Target, sporulation protein YqfC from Natroniella (possibly a single domain): MGRKEEVKAKITEMFNLPQDVVLNLPRLVLIGNLDLLIENHRGIIYYSPELIKVRIYHGLILIEGSELLIEELDKDTIVINGVLNDFSFKLD

Starting antibody Fv: VH: EVQLQQSGAELVKAGASVKLSCPASGLTFTSYYSHWVKQRPEQGLEWIGRIIPGRGRTKFDPKFQGKATITADTSSNTAYLQLSSLTSEDTAVYYCARYKNPSSLYWGQGTTLTVSS VL: DIQMTQSSSSFSVSLGDRVTITCKATEDIFKSLAWYQQKPGSAPRLLISGASKLQTGVPSRFSGSGSGKDYTLSITSLQTEDVATYYCQQEFIPPQTFGGGTKLEIK

This is the structural model for those sequences.
């Protein structure tokens, strides 16, 4: 088991989450304030260089910044580049 | 003053490869996206792809995947477009552009590529 | 991938006319649309960004509008120097495709 799998297993155990909940949760990977990867999204509902709204299973993710660009968008993944200032969840 | 001075016209045989260059002056290379655009004679503009500043990551239109390669040399402030396995359909003017935001967008003069049989 | 359609490939126009050029995207592009002017032998010139933001040095007779999938470029009081080909481009997601272009021709 590699180091990344060990970290994932420890996080899963620490949070004691049901497997069906984990399968529907968005996963966010933030590299500083420059790149944001979102997995398990339900699509983009709003885009501007200052604000992106992403639908997720339980609500919305709001991403605020400047010079925001969508580098990748497929059914599972969104990659955003730019200067990220804030992000928040608006849950249902 | 920002200037993009693209390499000169090329006449190249079908089946060969060519590498077009787009050196720039008056701008910081890593602050700008480098785009390449194709325009065949009497035809419209086609977006080929881009390279992300400072990161070397590229994106292409699927129809140029395997045909085009985009690279950059930060030390010379130059972006490159390489085209492989040339055919008559590759005969076109190729533009480079540097983009940071709408107020900071600069185009090269274009390079004419002619592919001979 | 998002395709951009300009329904007219050319217009016959008279000086002083109001001209409207349309562009339709296959998906919502959230106003991430640019308009370019191109004259023979020259690189494209950016006129409008963000669907409606007029670029510095572009005459005020040019304007852009639209949202969702449908966008327009308008030229009021057409001048001789406005005779060119006009392209839209979506900048929302790669590939950042262009429309087919609309050429203005004087009657």
């Amino acid at each position: 088991m590699g180091r990344k799998e060990e970290v994932k297993a420890k996080i899963t155990e620490m949070f004691n989450l049901p497997q069906d909940v984990v399968l529907n949760l968005p996963r966010l990977v933030l590299i500083g304030n420059l790149d944001l990867l979102i997995e398990n999204h339900r699509g983009i509902i709003y885009y501007s260089p200052e604000l992106i709204k992403v639908r997720i299973y339980h609500g919305l993710i709001l991403i605020e910044g400047s010079e925001l660009l969508i580098e990748e968008l497929d059914k599972d993944t969104i990659v955003i580049n730019g200067v990220l200032n804030d992000f928040s969840f608006k849950l249902d | 003053e920002v200037q993009l001075q693209q390499s000169g016209a090329e006449l190249v045989k079908a089946g060969a490869s060519v590498k077009l260059s787009c050196p720039a002056s008056g701008l910081t290379f890593t602050s700008y996206y480098s785009h390449w655009v194709k325009q065949r004679p009497e035809q419209g503009l086609e977006w080929i792809g881009r390279i992300i500043p400072g990161r070397g990551r590229t994106k292409f239109d699927p129809k140029f995947q395997g045909k085009a390669t985009i690279t950059a040399d930060t030390s010379s402030n130059t972006a490159y477009l390489q085209l492989s396995s040339l055919t008559s359909e590759d005969t076109a003017v190729y533009y480079c552009a540097r983009y940071k935001n709408p107020s900071s967008l600069y185009w090269g003069q274009g390079t004419t590529l002619t592919v001979s049989s | 991938d998002i395709q951009m359609t300009q329904s007219s490939s050319s217009f016959s126009v008279s000086l002083g006319d109001r001209v409207t050029i349309t562009c339709k995207a296959t998906e919502d592009i959230f106003k991430s649309l640019a308009w370019y002017q191109q004259k023979p032998g020259s690189a494209p010139r950016l006129l409008i960004s963000g669907a409606s933001k007029l670029q510095t040095g572009v005459p005020s007779r040019f304007s852009g509008s639209g949202s969702g999938k449908d966008y327009t470029l308008s030229i009021t009081s057409l001048q001789t120097e406005d005779v060119a080909t006009y392209y839209c481009q979506q900048e929302f997601i790669p590939p950042q495709t262009f429309g087919g272009g609309t050429k203005l021709e004087i009657k």

The site lies mainly on strands of YqfC. The heavy chain (HC) meets its acidic side, with HC R55 and HC R57 paired with D35, HC R50 with E71 and HC K59 with E72. The light chain (LC) covers a largely hydrophobic patch formed by I44 through Y47, I70 and L73. Numbering is sequential along each chain, and residues without an HC or LC label belong to the target. All structures here are modelled, so every effect on binding is a prediction. Each round modifies the incumbent, the best design so far, and is compared with it.

Round 1 makes the replacement HC R57I in CDR-H2, where the arginine forms a salt bridge with D35. The variant comes out far behind in the prediction. It has no reliable pose, plausibly because isoleucine cannot pair with a carboxylate.

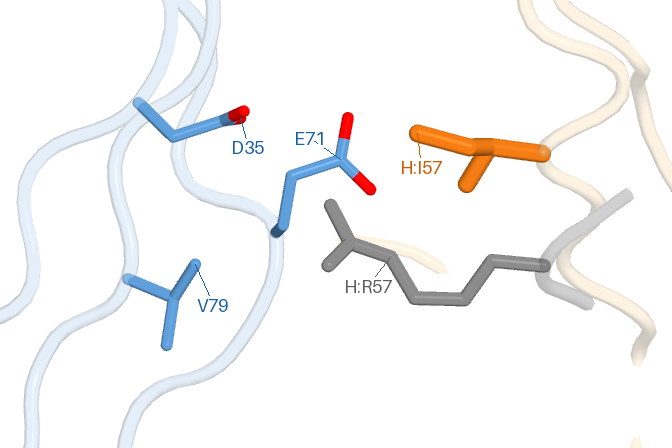
HC R57I near target D35, E71 and V79, with the old side chain gray, the new one orange and the target's residues blue. Only one of the repeated predictions is pictured each time, with dashes for its possible hydrogen bonds; a bond that most other predictions lack is treated as absent in the text.

Round 2 tries HC R57N at the same D35 salt bridge. The modelled interaction gets much weaker, again without a dependable pose. Asparagine is polar but short and neutral, which suggests that arginine's charge or reach matters.

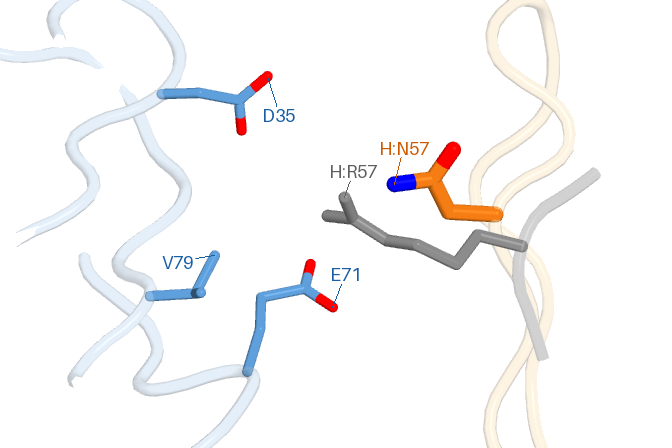
HC R57N with target D35, E71 and V79.

Round 3 combines LC F30L in CDR-L1 with LC F92L in CDR-L3. The first phenylalanine lies against I44, I45, Y46 and Y47, the second against I44, Y47 and I70. The pair ranks lower, and its placement is uncertain. Leucines may cover this patch less well than rings, though neither replacement can be blamed alone.

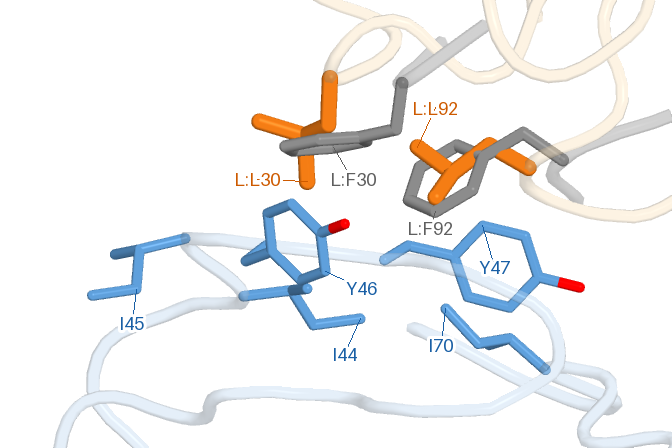
LC F30L and LC F92L with target I44, I45, Y46, Y47 and I70.

In round 4, LC S32T changes a serine resting on Y47, and LC P94R changes a proline that grazes I70 and E71. Together they are predicted to be severely damaging. No trustworthy pose emerges. Crowding beside Y47 or a change in CDR-L3 shape could be responsible.

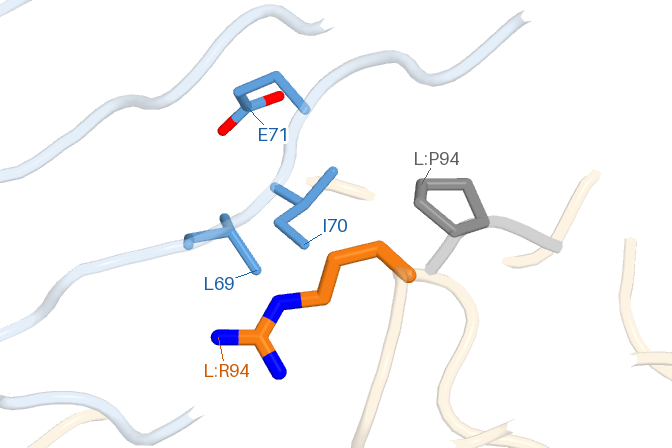
LC P94R with target L69, I70 and E71.

Round 5 pairs HC Y33N with LC F30I. The CDR-H1 tyrosine sits against L69 and hydrogen-bonds to E71 and N81, while the phenylalanine covers I44 through Y47. The design ranks far lower and cannot be placed with confidence. Losing an aromatic contact from each chain probably removes too much packing.

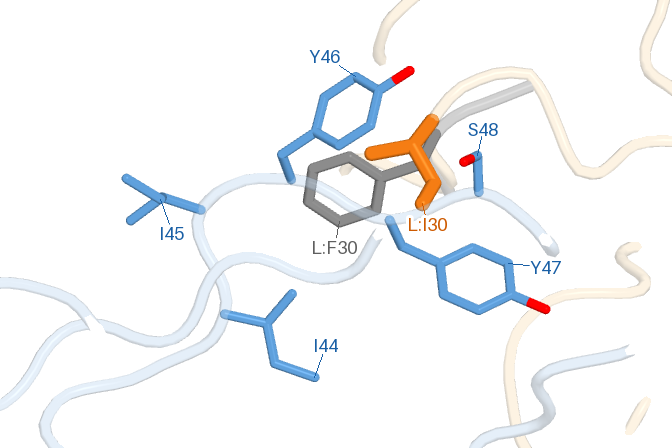
LC F30I, laid onto the earlier design's pose, with target I44, I45, Y46, Y47 and S48.

Round 6 introduces LC K31N at a CDR-L1 position with no consistent target contact. It comes out ahead in the prediction and becomes the incumbent. The asparagine makes no lasting contact either, so the contacts do not explain the gain.

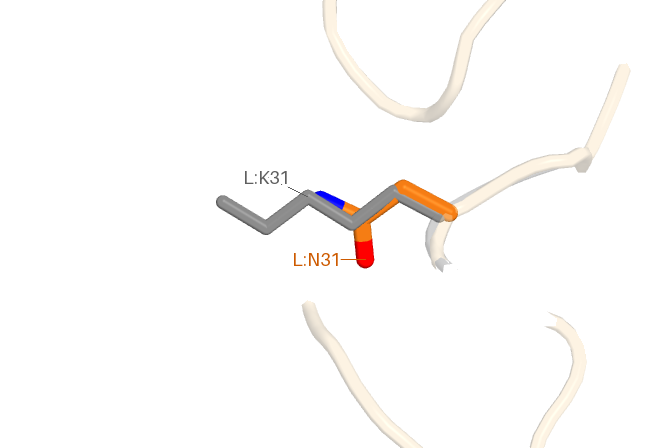
LC K31N, with no target residue close enough to be drawn.

Round 7 makes HC R50D and HC R57D. In the incumbent, HC R50 only brushes E71, while HC R57 pairs with D35. The modelled interaction becomes far weaker, with no reliable pose. Two new carboxylates facing an acidic surface would be expected to repel it.

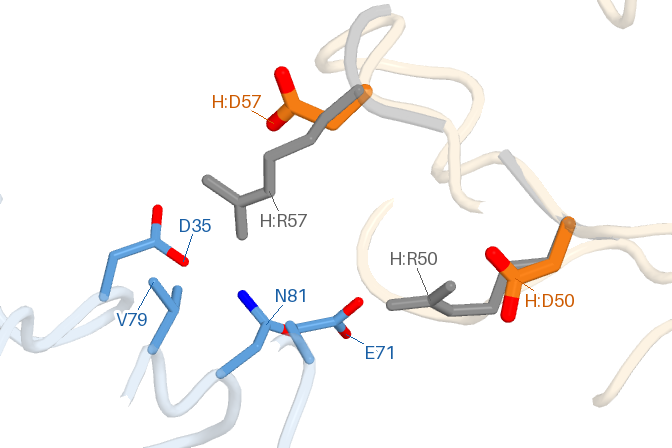
HC R57D and HC R50D, laid onto the earlier design's pose, with target D35, E71, V79 and N81.

Round 8 brings HC F29L, HC P102G, LC E91L and LC I93L. Neither HC position has a steady contact, LC E91 skims L69, and LC I93 rests on I70 and L73. The set is predicted to be advantageous, and all four enter the incumbent.

LC L93 adds E72 to its contacts and LC L91 lightly touches Y47 and L69, while both new HC residues stay off the target. HC Y33 gains a hydrogen bond to the E67 backbone, and HC I52 meets N81. HC N101 trades its E67 hydrogen bond for packing on P49, and LC P94 loses its packing on E71. Removing a charge beside hydrophobic L69 may help, but no single replacement can be credited.

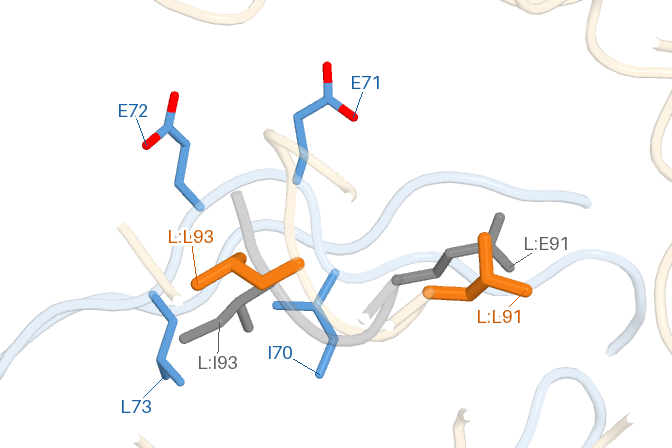
LC I93L and LC E91L with target I70, E71, E72 and L73.

Round 9 tests HC R57A, where the arginine now bridges both D35 and E71. The variant ranks lower. Alanine makes no steady contact, and HC I52 leaves N81. As with isoleucine and asparagine, the missing positive charge is the likely cause, although the drop is smaller in this background.

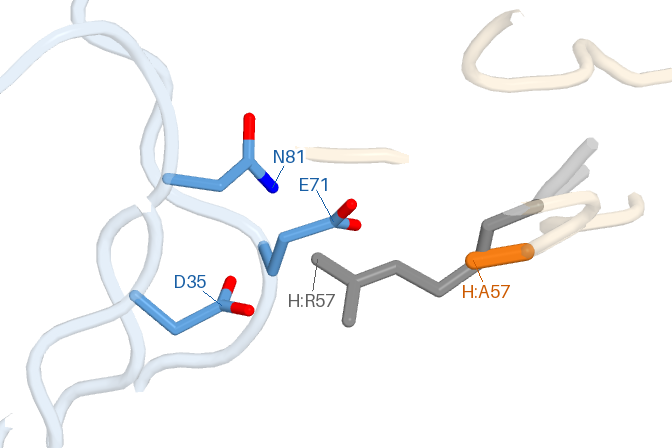
HC R57A with target D35, E71 and N81.

Round 10 applies HC R50Q to an arginine that lies against L69 and pairs with E71. The replacement is predicted to be tolerated, ranking about level, and the incumbent stays. Glutamine has no steady contact. HC Y33 loses its E67 backbone bond, LC S32 leaves Y47, and HC I52 shifts from N81 to E71. A new salt bridge from HC K100 to E67 may offset the losses.

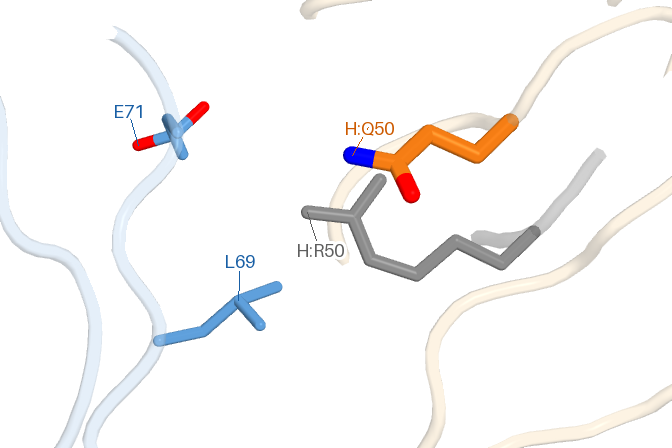
HC R50Q with target L69 and E71.

Round 11 joins HC K59R to LC F30V. The lysine lies along E71 and pairs with E72, and the phenylalanine spans I44 through Y47. This design falls far behind in the prediction. HC R59 turns to E71, binding its side chain and backbone, while HC R57 loses its bridge there and HC N101 leaves P49 and E67. LC V30 reaches only Y46 and Y47. Both the rearranged charge pairs and the reduced hydrophobic cover may contribute.

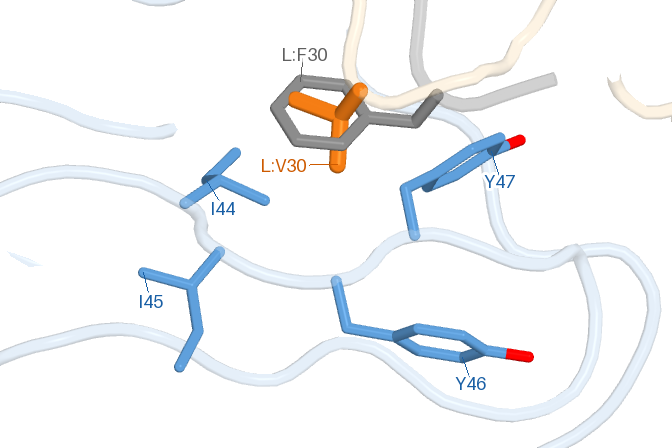
LC F30V with target I44, I45, Y46 and Y47.

In round 12, HC R57W replaces the partner of D35 and E71, and LC F92N replaces the ring lying on I44, Y47, I70 and L73. The modelled interaction weakens sharply, and no dependable pose remains. The pair probably undermines the acidic and hydrophobic sides of the interface at once.

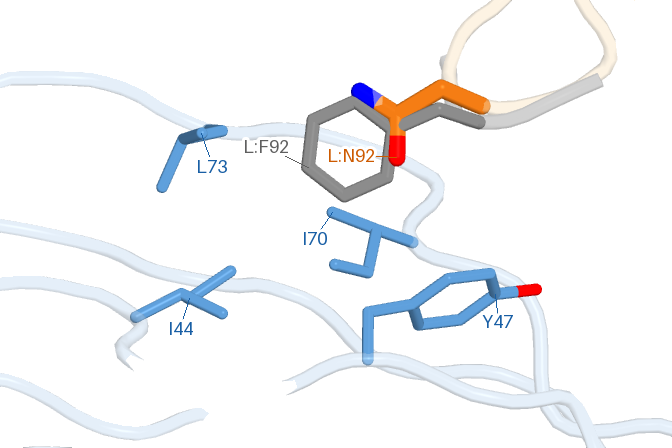
LC F92N, laid onto the earlier design's pose, with target I44, Y47, I70 and L73.

Round 13 alters CDR-L3 with LC L93Y and LC P94I. The leucine contacts I70, E72 and L73, and the proline just reaches I70 and E71. The variant ranks much lower and its pose is uncertain. Tyrosine may be too bulky, or the loop may need its proline, which round 4 also removes.

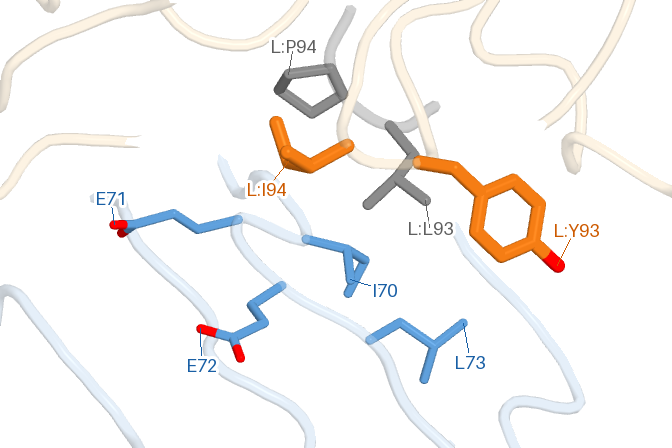
LC L93Y and LC P94I with target I70, E71, E72 and L73.

Round 14 combines HC T28D, HC I52T, HC G102Q and LC K53T. Of the old residues, only HC I52 has a steady contact, with N81. The combination is predicted to be damaging. HC T52 merely grazes E71, HC Q102 grazes Y47, and the other two remain off the target. HC K59 gains packing on E72 and HC K100 pairs with E67, but HC Y33 loses its E67 backbone bond. Lost N81 packing or a more negative binder could explain the result.

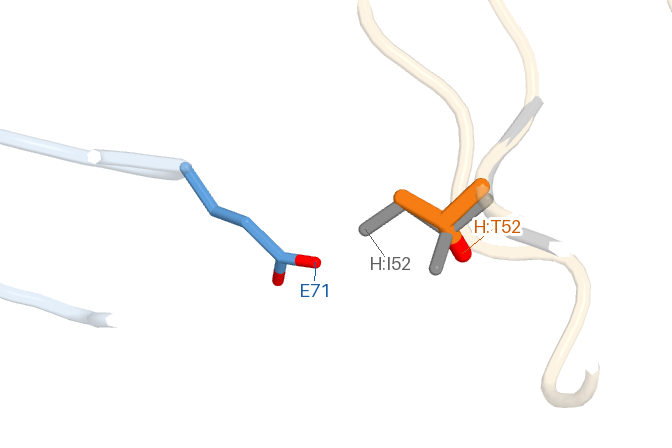
HC I52T near target E71, with the old binder laid onto the new pose.

Round 15 makes HC R55V and LC F30W. The arginine rests on L34 and pairs with D35, while the phenylalanine covers I44 through Y47. The design comes out behind in the prediction. Valine makes no steady contact, tryptophan keeps I45 through Y47 but misses I44, and HC N101 leaves P49. The larger ring apparently does not make up for the lost salt bridge, and may itself fit less well.

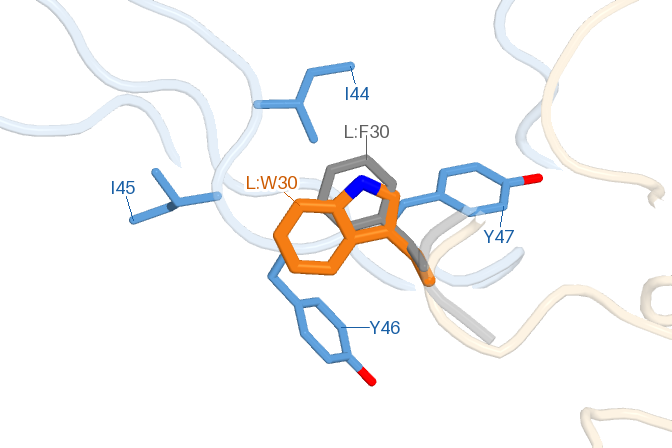
LC F30W with target I44, I45, Y46 and Y47.

Round 16 pairs HC S104L, at a CDR-H3 position without steady contact, with LC Q96Y, where glutamine brushes L69. The modelled interaction gets stronger, and both join the incumbent. HC L104 stays off the target, and LC Y96 only lightly touches L69 and I70. HC Y99 now packs against L69 and HC K100 pairs with E67, while HC Y33 loses its E67 backbone bond and HC N101 its packing on P49 and E67. The benefit may be indirect, through a resettling of CDR-H3.

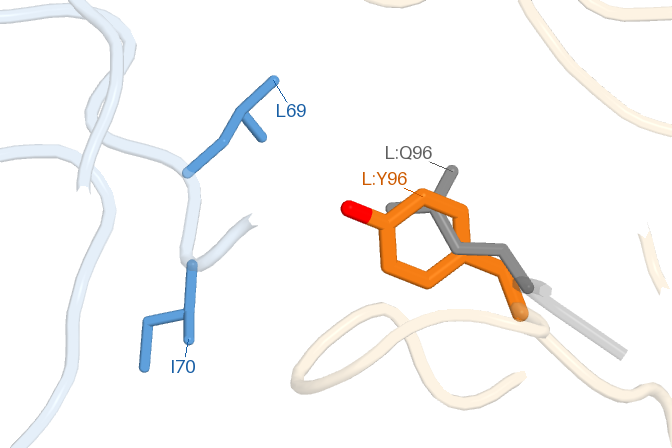
LC Q96Y with target L69 and I70.

Round 17 tries HC Y33K, HC G102Y, LC L93I and LC Y96F. HC Y33 lies on L69 and LC L93 on I70 and L73. HC G102 skims P49, and LC Y96 skims L69 and I70. The variant ranks far lower.

HC Y102 meets P49 and hydrogen-bonds to E50, and LC F96 packs against L69. However, HC K33 only grazes E67 and N81, LC I93 keeps just I70, and HC Y99 leaves L69. Hydrogen bonds from HC K59 to the E71 backbone and from the HC N101 backbone to E67 also disappear. The losses, including two tyrosines on L69, seem to outweigh the new contacts.

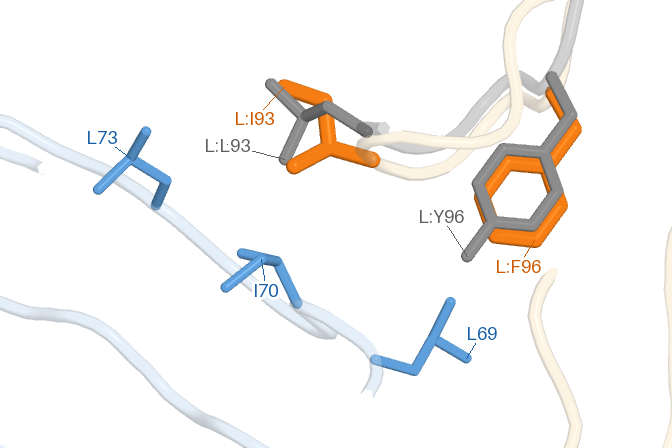
LC L93I and LC Y96F with target L69, I70 and L73.

The best design overall is the incumbent from round 16, carrying HC F29L, HC P102G and HC S104L with LC K31N, LC E91L, LC I93L and LC Q96Y. It comes out far ahead of the start in the prediction, and its interface is modelled with confidence.

Its sequence: VH: EVQLQQSGAELVKAGASVKLSCPASGLTLTSYYSHWVKQRPEQGLEWIGRIIPGRGRTKFDPKFQGKATITADTSSNTAYLQLSSLTSEDTAVYYCARYKNGSLLYWGQGTTLTVSS VL: DIQMTQSSSSFSVSLGDRVTITCKATEDIFNSLAWYQQKPGSAPRLLISGASKLQTGVPSRFSGSGSGKDYTLSITSLQTEDVATYYCQQLFLPPYTFGGGTKLEIK

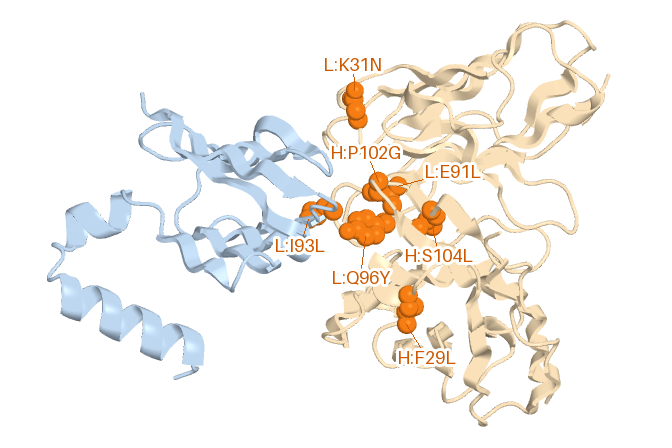
The whole final complex, with the target pale blue, the binder pale orange and side chains that differ from the start as orange spheres.

Against this target, the predictions favor long, positive side chains facing the acidic residues: HC R55 and HC R57 at D35, HC K59 at E72 and HC K100 at E67. The evidence is clearest for HC R57, where every single replacement tried ranks lower. HC R50 pairs with E71 but can give way to glutamine.

On the hydrophobic side, they favor LC F30 and LC F92 over the surface around I44 and Y47, a small LC S32 beside Y47, LC L93 on I70 and L73, and HC Y33 and HC Y99 on L69. These preferences rest on modelled contacts and combined replacements, so each is less certain individually. The gains come with the charged and aromatic anchors intact and changes made around them. The predictions argue against acidic residues opposite D35 and E71, against swapping the aromatic anchors for smaller or charged side chains, and, more tentatively, against removing LC P94.